Nanobody design against a PemK/MazF family toxin

A tryptophan with an arginine on either side, in a helix near the target's C-terminus, is the landmark of this site. The target is a type II toxin-antitoxin system PemK/MazF family toxin from Euzebyales, possibly one domain of the full protein, and the binder is a 126-residue nanobody. All structures here are model-generated, and the effects on binding are computed from them rather than measured.

Target sequence: MVSRGEIHWHEVEEAGRRPVLVLTADALAPVLRRVLVAGLTTTVRGVDTEVAVGSDDGLPRDGAVNLLDVRGVPAALLVERLAVLRPDRMRAVWTRWRSPPDADR

Starting nanobody: QVQLQESGGGLVQAGGSLRLSCAASGNTSSIFEMGWYRQAPGKERELVASIFSDGVAFYADSVKGRFTISRDNAKNTVYLQMNSLKPEDTAVYYCAAGVLNIRGDEITVRRRFDYWGQGTQVTVSS

Backbone model:
């Protein structure tokens, strides 16, 4: 069972494991048990669509949540919980998750 | 794909209450978040509250404790209960919905909010 605010290893068979932040556990079709996640990166660009995270959140390395990398993944591929973000970090995620500009027509 | 219909706006005295409704129709199973924005004259549109498909809600600091967002899954309808209204809450309120972009096995989010209602005016008189 995964919950909002948890950071998990996401098993990607071709690419290994990547850390992701759970945004919501039931955003997708109930039968498929998918969760909405945002990817994490250690290549921090310092842009408004990133939320800094690190050891204060229980992570082994500093990095950022990348709010341009939001997708649904099967819950079964979230294989290990790494951390749980503080509530103020999750509010920052909510505040900074904004719609990117549309691709023009 | 998704249509949003707002209702419940109007004129109310300061300290009063008002309940906005937003009915969603179309492909509502793809909605991961619904929210309410507001725009006062001369100001940028701001997100005041949103609720995710799992029922978790978030609020802007300016409305926390006064506004409550909720949803009725059977009716595909989201509500904004606005209590202790102030003149500075006067604005056009817009319902918005964010949907999943589903392409085969890939599920992505193109934008946080893809669909918008027409807006409903809320006017709070002192």
């Amino acid at each position: 069972m995964v919950s909002r605010g948890e950071i998990h290893w996401h098993e990607v068979e071709e690419a290994g494991r990547r850390p992701v932040l759970v945004l919501t556990a039931d955003a997708l079709a109930p039968v498929l048990r998918r969760v909405l996640v945002a990817g994490l990166t250690t290549t921090v660009r310092g842009v408004d669509t990133e939320v800094a995270v690190g050891s204060d959140d229980g992570l082994p390395r500093d990095g950022a949540v990348n709010l341009l990398d939001v997708r649904g993944v099967p819950a079964a591929l979230l294989v290990e919980r790494l951390a749980v973000l503080r509530p103020d970090r999750m509010r920052a995620v909510w505040t900074r998750w904004r719609s990117p500009p549309d691709a023009d027509r | 794909q998704v249509q949003l219909q707002e209702s419940g706006g109007g004129l109310v005295q300061a300290g009063g209450s008002l309940r906005l409704s937003c009915a969603a129709s179309g492909n509502t199973s793809s909605i991961f978040e619904m929210g309410w924005y507001r725009q006062a004259p001369g100001k940028e549109r701001e997100l005041v509250a949103s609720i995710f498909s799992d029922g978790v809600a978030f609020y802007a600091d300016s409305v926390k404790g006064r506004f409550t967002i909720s949803r009725d899954n059977a009716k595909n309808t989201v509500y904004l209960q606005m209590n202790s209204l102030k003149p500075e809450d006067t604005a056009v309120y817009y319902c918005a919905a964010g949907v999943l972009n589903i392409r085969g096995d890939e599920i992505t989010v193109r934008r946080r909010f893809d669909y918008w209602g027409q807006g409903t005016q809320v006017t709070v008189s002192s």

Numbering is sequential along each chain rather than by an antibody scheme. That tryptophan is target W97, which shares its helix with W94. Each trial edits the working design, the best nanobody so far, and is compared with it. Residues belong to the nanobody unless marked as the target's.

Trial 1 makes I107V and R112Y in CDR3, and predicted affinity stays about the same. Valine keeps the isoleucine's packing on target R34 and G72 and its backbone hydrogen bond to the latter. R112 lies on target W97 and hydrogen-bonds to the nearby backbone, whereas tyrosine rests farther along, on target S99, P100 and P101. The pose shifts, E33 gains a salt bridge to target R98, and F52 leaves target W97. Gains and losses may cancel, and neither edit is kept.

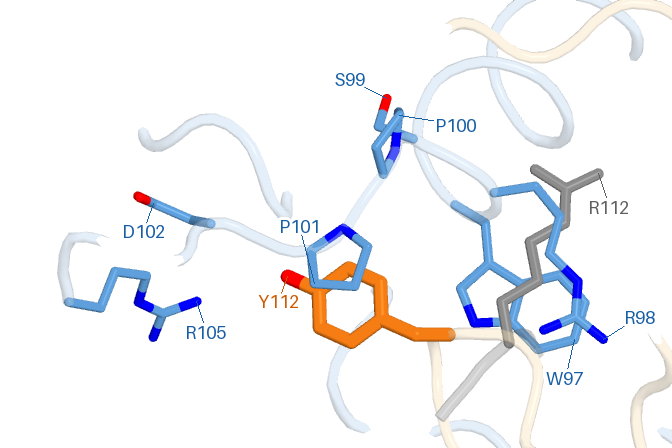
R112Y beside target W97 to D102, with the old side chain in gray, the new one in orange and the target's residues in blue. The close-ups each come from a single predicted structure, whose polar contacts are dashed; the text goes by what most predictions agree on, which may be fewer bonds.

Trial 2 pairs F52D in CDR2 with L100S in CDR3. The nanobody is far less likely to bind, by the model, which finds no reliable placement for it. In the working design, F52 sits against target R4, T24, W94 and W97, and L100 against target L28. Putting small polar groups on these largely nonpolar surfaces is a plausible cause, though the blame cannot be divided.

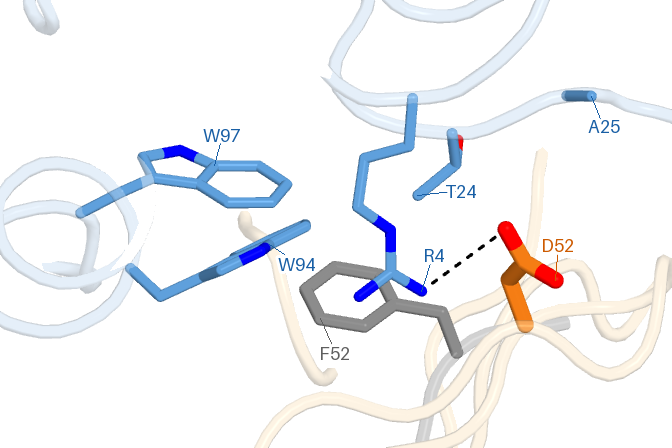
F52D with target R4, T24, W94 and W97.

In trial 3, the CDR3 edits R112G and F113W are predicted to strengthen binding. The old residues' hydrogen bonds to target W94, W97 and S99 give way to a shifted pose centred on target R98. The glycine backbone bonds to it, the tryptophan packs on it, and E33 forms a salt bridge with it while also bonding to target W97. Enclosing this arginine seems to outweigh losing D54's salt bridge to target R4. Both edits enter the working design.

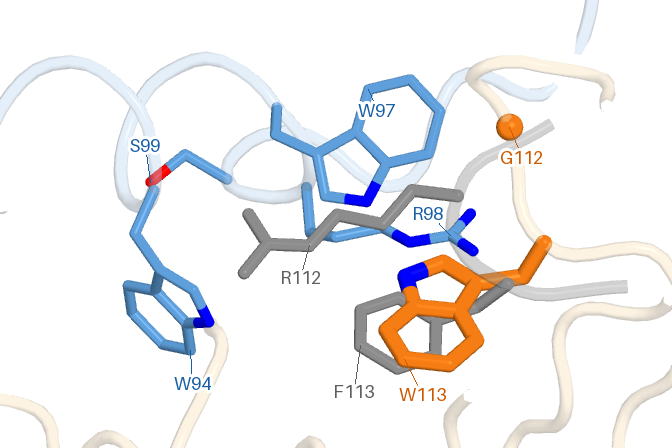
R112G and F113W with target W94, W97, R98 and S99.

Trial 4 is L100F alone, in CDR3, and the modelled interface is essentially no better or worse. The ring lies on target L28 just as the leucine does, while I107 loses its packing on target G72. The extra bulk finds no new partner here, and leucine stays.

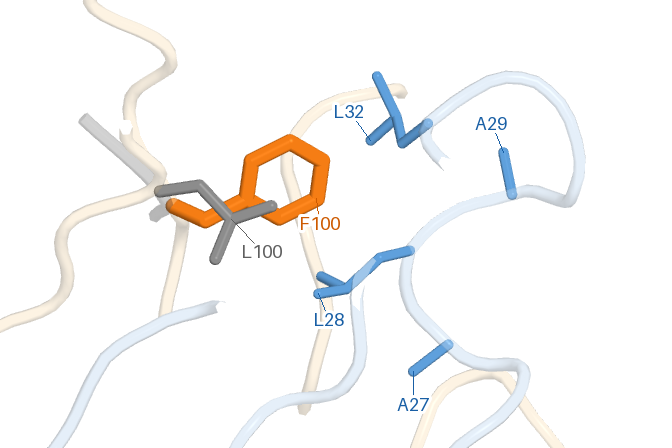
L100F with target A27, L28, A29 and L32.

With S29F in CDR1 and V56G in CDR2, trial 5 increases predicted affinity. Neither serine nor phenylalanine at 29 makes a lasting contact. Removing the valine gives up most of its packing on target R4, but D54 recovers its salt bridge to that arginine and bonds to the backbone of target A25. Glycine may give the loop room to settle, although the edits are not tested apart. Both are carried forward.

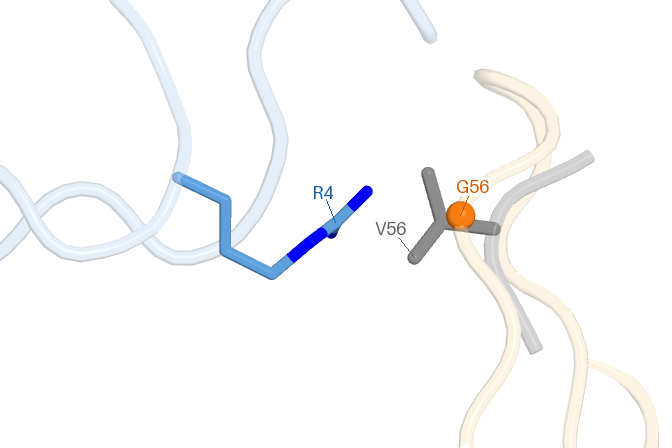
V56G beside target R4.

Trial 6, G56S in CDR2 with R110P in CDR3, is predicted to weaken binding. Serine, like glycine, only grazes target R4, but D54's salt bridge disappears again, which fits the idea that a side chain at 56 can hinder it. Proline cannot make the arginine's hydrogen bond to the backbone of target D104 and merely brushes target W97. Either change could be responsible, and both are dropped.

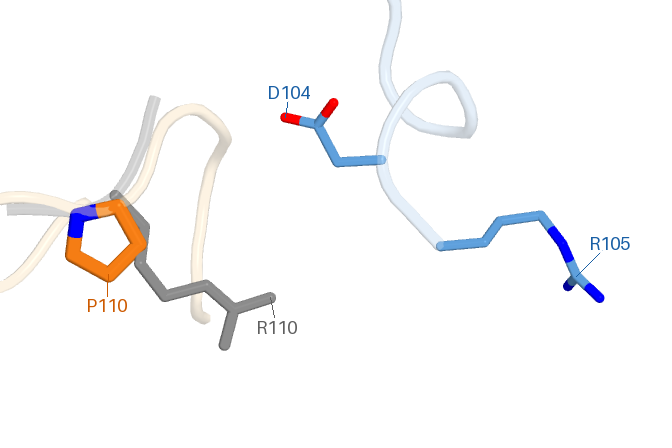
R110P with target D104 and R105.

Trial 7 introduces G98F and R111F in CDR3, and the modelled interface deteriorates severely, leaving no dependable pose. G98 lies just within reach of target R98, while R111 packs on target T49 and W97 and hydrogen-bonds to the end of the helix. Rigid rings may be too bulky where a glycine and a flexible chain fit.

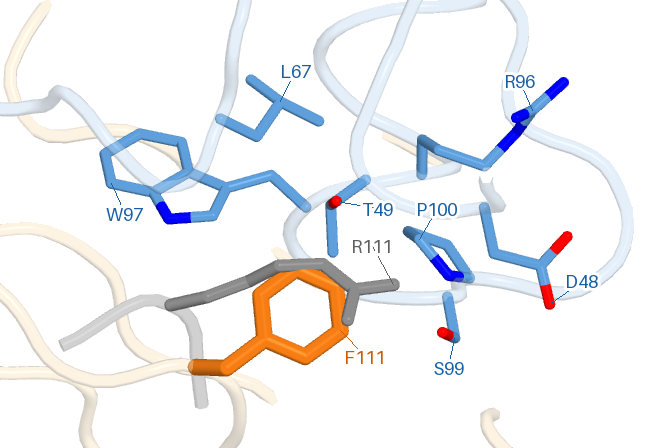
R111F with target T49, L67, R96, W97 and S99.

Predicted affinity decreases in trial 8, which combines F32L in CDR1 with I107V in CDR3. Leucine still reaches target L36 but loses the ring's contact with target W97. Valine holds target R34 and G72 but falls short of target L28, and R111 loses its backbone bond to target R98. Since I107V is part of a neutral pair in trial 1, suspicion leans toward F32L, without proof.

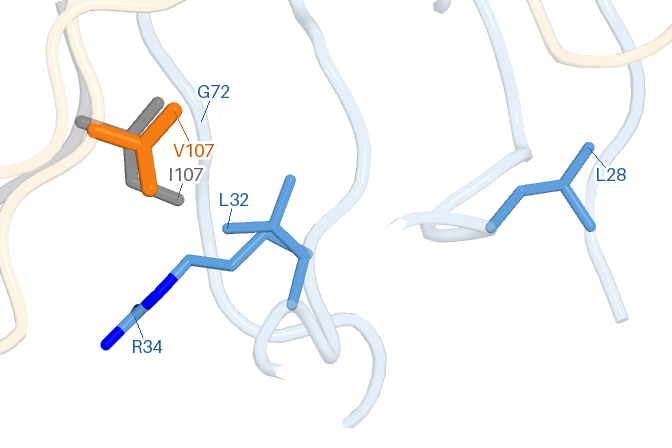
I107V with target L28, L32, R34 and G72.

Trial 9 puts F32Q in CDR1 and G98Y in CDR3, making the nanobody less likely to bind, by the model. Polar glutamine abandons target L36 and W97 and only skims target T24 and L28. Tyrosine packs on target R98 more than glycine does, but E33 loses its own packing there and moves its hydrogen bond from target W97 to W94. The new contact appears to be poor compensation.

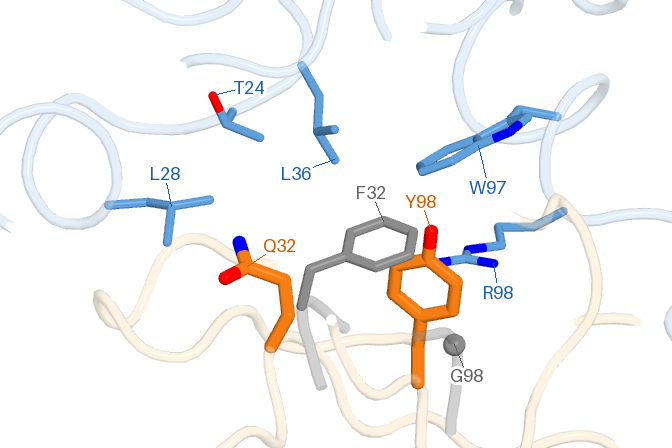
F32Q and G98Y with target T24, L28, L36, W97 and R98.

For trial 10, the edits are E33G in CDR1 and D105S in CDR3, and the modelled interface deteriorates. Glycine forfeits the glutamate's salt bridge to target R98 and hydrogen bond to target W97. Position 105 bonds to target R34 through its backbone, which serine does equally well. The missing carboxylate is therefore the likelier cause.

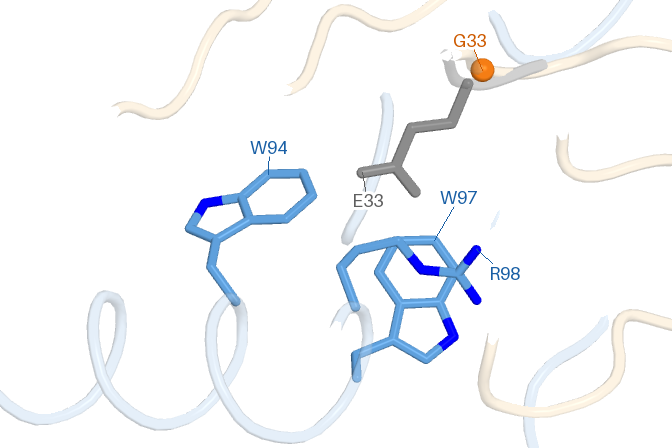
E33G with target W94, W97 and R98.

Trial 11 makes G98S and R111M in CDR3, and these are predicted to strengthen binding. Serine turns a glancing contact with target R98 into a hydrogen bond. Methionine gives up the arginine's bonds to the backbone of target R96 and S99, but keeps the packing on target T49 and W97 and adds target L67. A small hydroxyl and a flexible nonpolar chain seem to fit where the rings of trial 7 do not. Both join the working design.

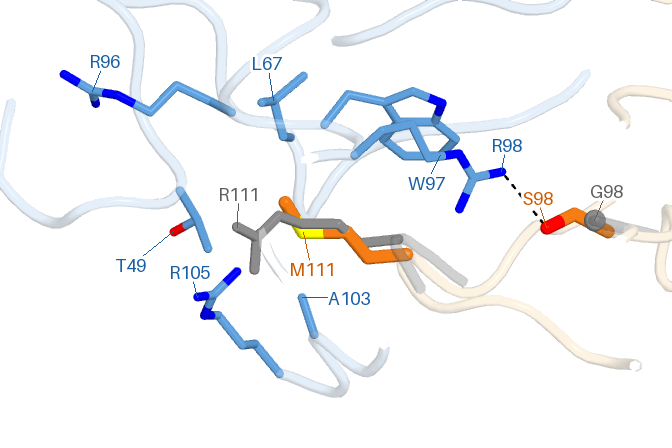
R111M and G98S with target T49, L67, R96, W97 and R98.

Trial 12 is the single CDR2 edit D54Y, and predicted affinity decreases sharply. The aspartate forms a salt bridge with target R4 and a hydrogen bond with target T24. Tyrosine makes neither and lies along target A27 to P30. The pose shifts, taking F32 and E33 off target W97 and L47 off target W94. The aspartate apparently helps hold the whole nanobody in register.

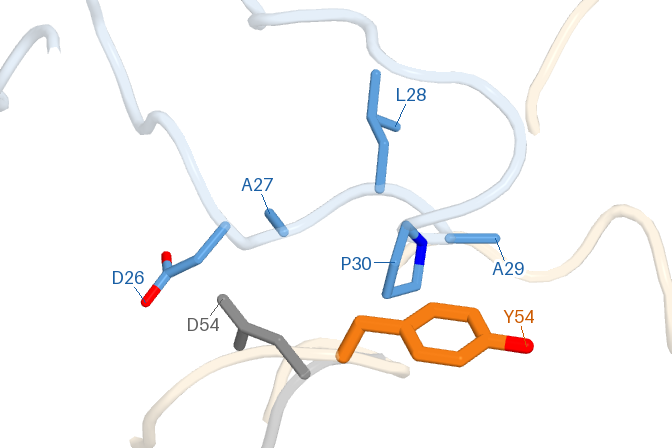
D54Y with target D26 to P30, the old binder laid onto the new pose.

In trial 13, E33W in CDR1 and D105W in CDR3 are predicted to weaken binding greatly. W33 packs on target W94 and W97, but the salt bridge to target R98 is gone, and framework residues Y37 and R45 lose target P101. W105 makes a backbone bond to target R34, which the aspartate now hardly reaches. As in trial 10, the result suggests that position 33 needs its charge, for which aromatic packing seems no substitute.

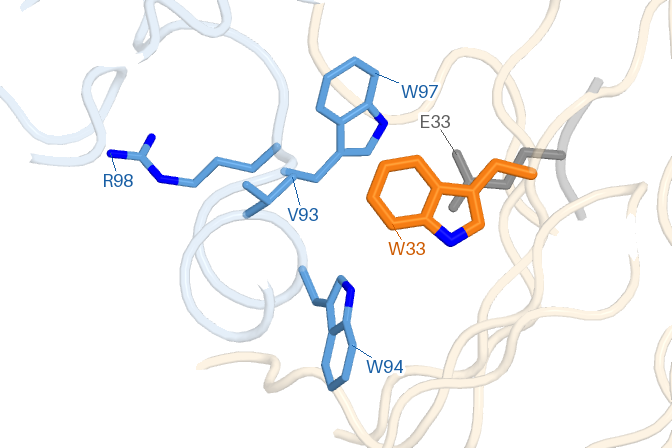
E33W with target V93, W94, W97 and R98.

Trial 14 combines F52L in CDR2 with G112Y in CDR3, and the model makes binding much less likely. Position 52 moves from target T24 to W94. Tyrosine loses the glycine's backbone bonds to target R98 and A103 and makes only faint contacts, while L47 comes away from target W94 and R98. Tyrosine at 112 is tolerated in trial 1, so any crowding is probably specific to the present design.

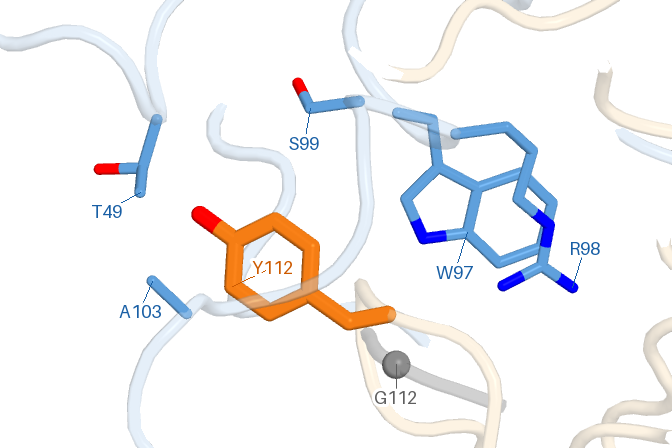
G112Y with target T49, W97, R98, S99 and A103.

The modelled interface deteriorates badly in trial 15, with F58K in CDR2 and G112V in CDR3. The phenylalanine spans target R4, M90 and W94. Lysine retains only the tryptophan, adds hydrogen bonds to the helix backbone, and brings positive charge to an arginine-rich surface. Valine rests on target D102 and D104, without the glycine's backbone bonds. Both changes plausibly contribute.

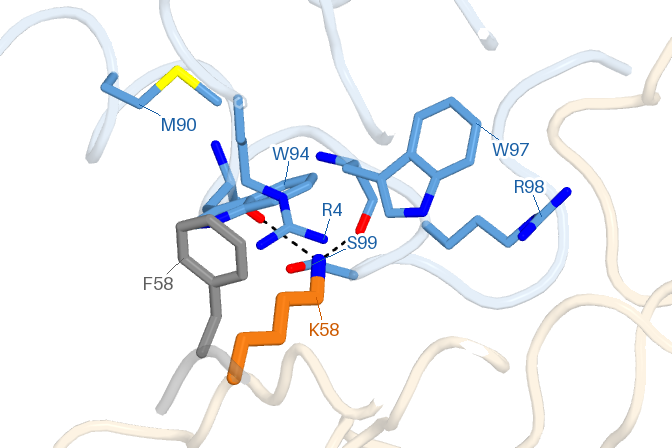
F58K with target R4, M90, W94, W97 and R98.

Trial 16 tries F52L in CDR2 and I107L in CDR3, with a large decrease in predicted affinity. L52 trades target T24 for R4, and F58 loses its packing on that arginine. L107 keeps its hold on target G72 but swaps target R34 for L36. These modest changes do not readily explain so large a fall, though F52L is shared with trial 14.

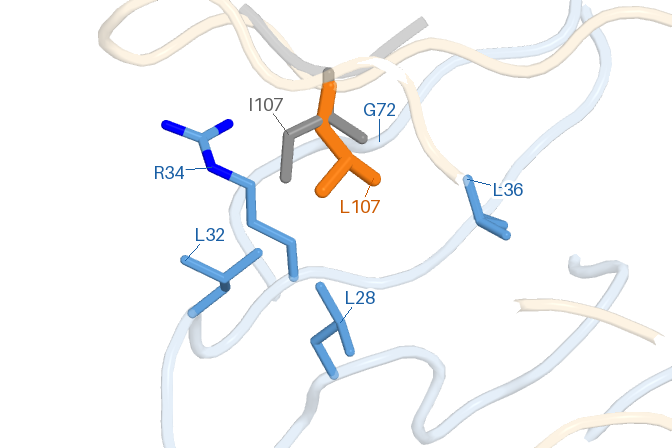
I107L with target L28, L32, R34, L36 and G72.

Trial 17, F32L in CDR1 plus F58E in CDR2, is predicted to weaken binding. Leucine again misses target W97, settling on target T24, L36 and W94. Glutamate forms a salt bridge with target R98 but surrenders the ring's packing on target R4, M90 and W94, and E33 loses its bond to target W97. Another acid for this arginine seems not to repay the lost aromatic contacts.

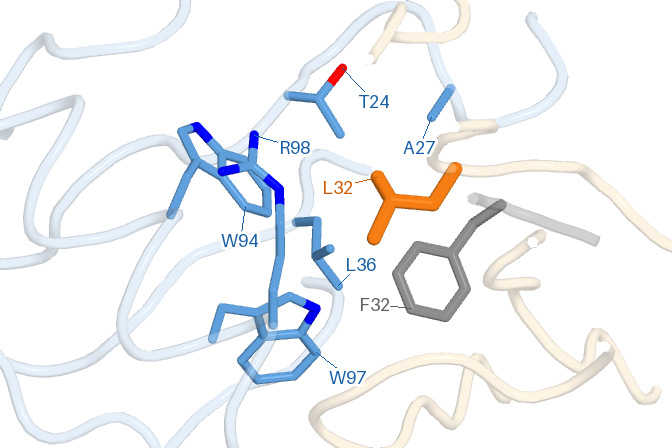
F32L with target T24, L36, W94 and W97.

After F29Q in CDR1 and D54A in CDR2, the nanobody of trial 18 is far less likely to bind, by the model. The light contacts of F29 with target L28, A29 and L32 vanish. Alanine touches target D26 but cannot replace the aspartate's bonds to target R4 and T24, and E33 again loses target W97. Together with trial 12, this suggests that losing the carboxylate is costly whatever the size of its replacement.

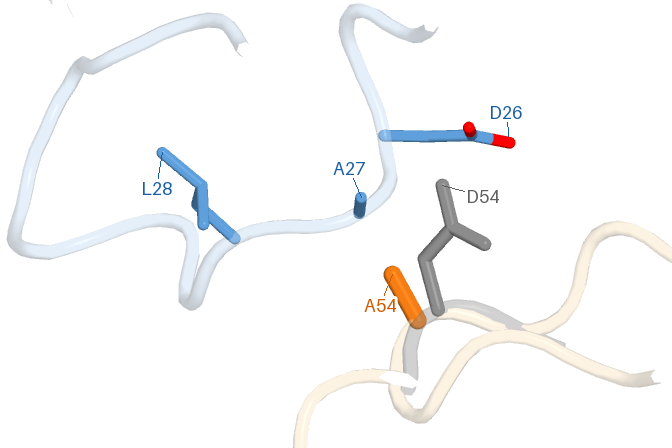
D54A with target D26, A27 and L28, the old binder laid onto the new pose.

Trial 19 returns to L100F in CDR3, and the modelled interface improves. Leucine reaches only target L28, whereas the ring now covers target L32 as well, and I102 and I107 also close onto that residue. The same edit is neutral in trial 4, so the changes adopted since then probably allow this hydrophobic cluster to form. The edit is kept.

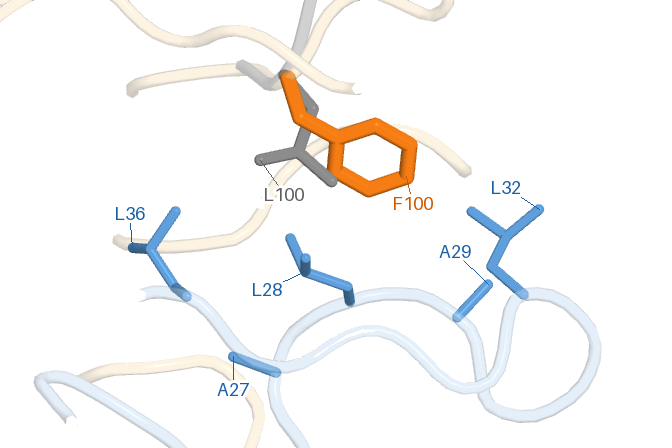
L100F with target A27, L28, A29, L32 and L36.

The resulting design is the best overall, carrying S29F, V56G, G98S, L100F, R111M, R112G and F113W. Its interface is modelled with confidence, and it is predicted to bind far better than the starting nanobody.

Final nanobody: QVQLQESGGGLVQAGGSLRLSCAASGNTFSIFEMGWYRQAPGKERELVASIFSDGGAFYADSVKGRFTISRDNAKNTVYLQMNSLKPEDTAVYYCAASVFNIRGDEITVRMGWDYWGQGTQVTVSS

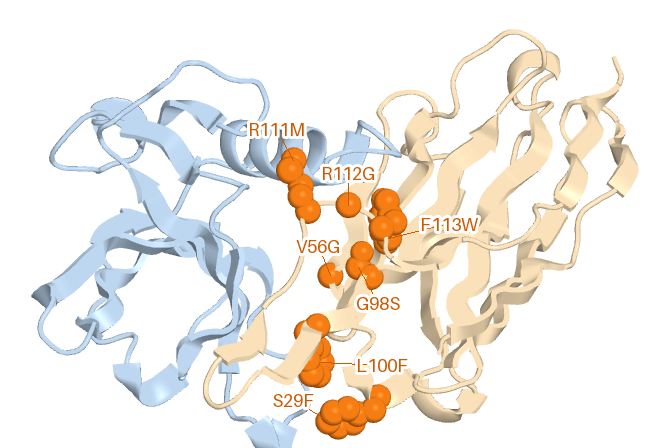
The final complex, with the target in pale blue, the binder in pale orange and the side chains that differ from the start as orange spheres.

The predictions favor a binder that surrounds target R98, with an acid at 33, a small hydrogen-bonding residue at 98, glycine at 112 and tryptophan at 113. They also favor aspartate at 54 for target R4 and T24, with glycine nearby at 56. Nonpolar contacts supply much of the rest: phenylalanine at 32 for target L36 and W97, at 52 for target T24 and at 58 for target M90 and W94, a flexible methionine at 111 for target T49, L67 and W97, and phenylalanine at 100 with isoleucine at 107 around target L32.

In this pose, the predictions argue against removing either acid, replacing the rings at 32, 52 or 58 with leucine or polar residues, adding bulk at 112, or placing rings at 98 or 111. Only D54Y and L100F are tested alone, so the other preferences are inferred from paired edits.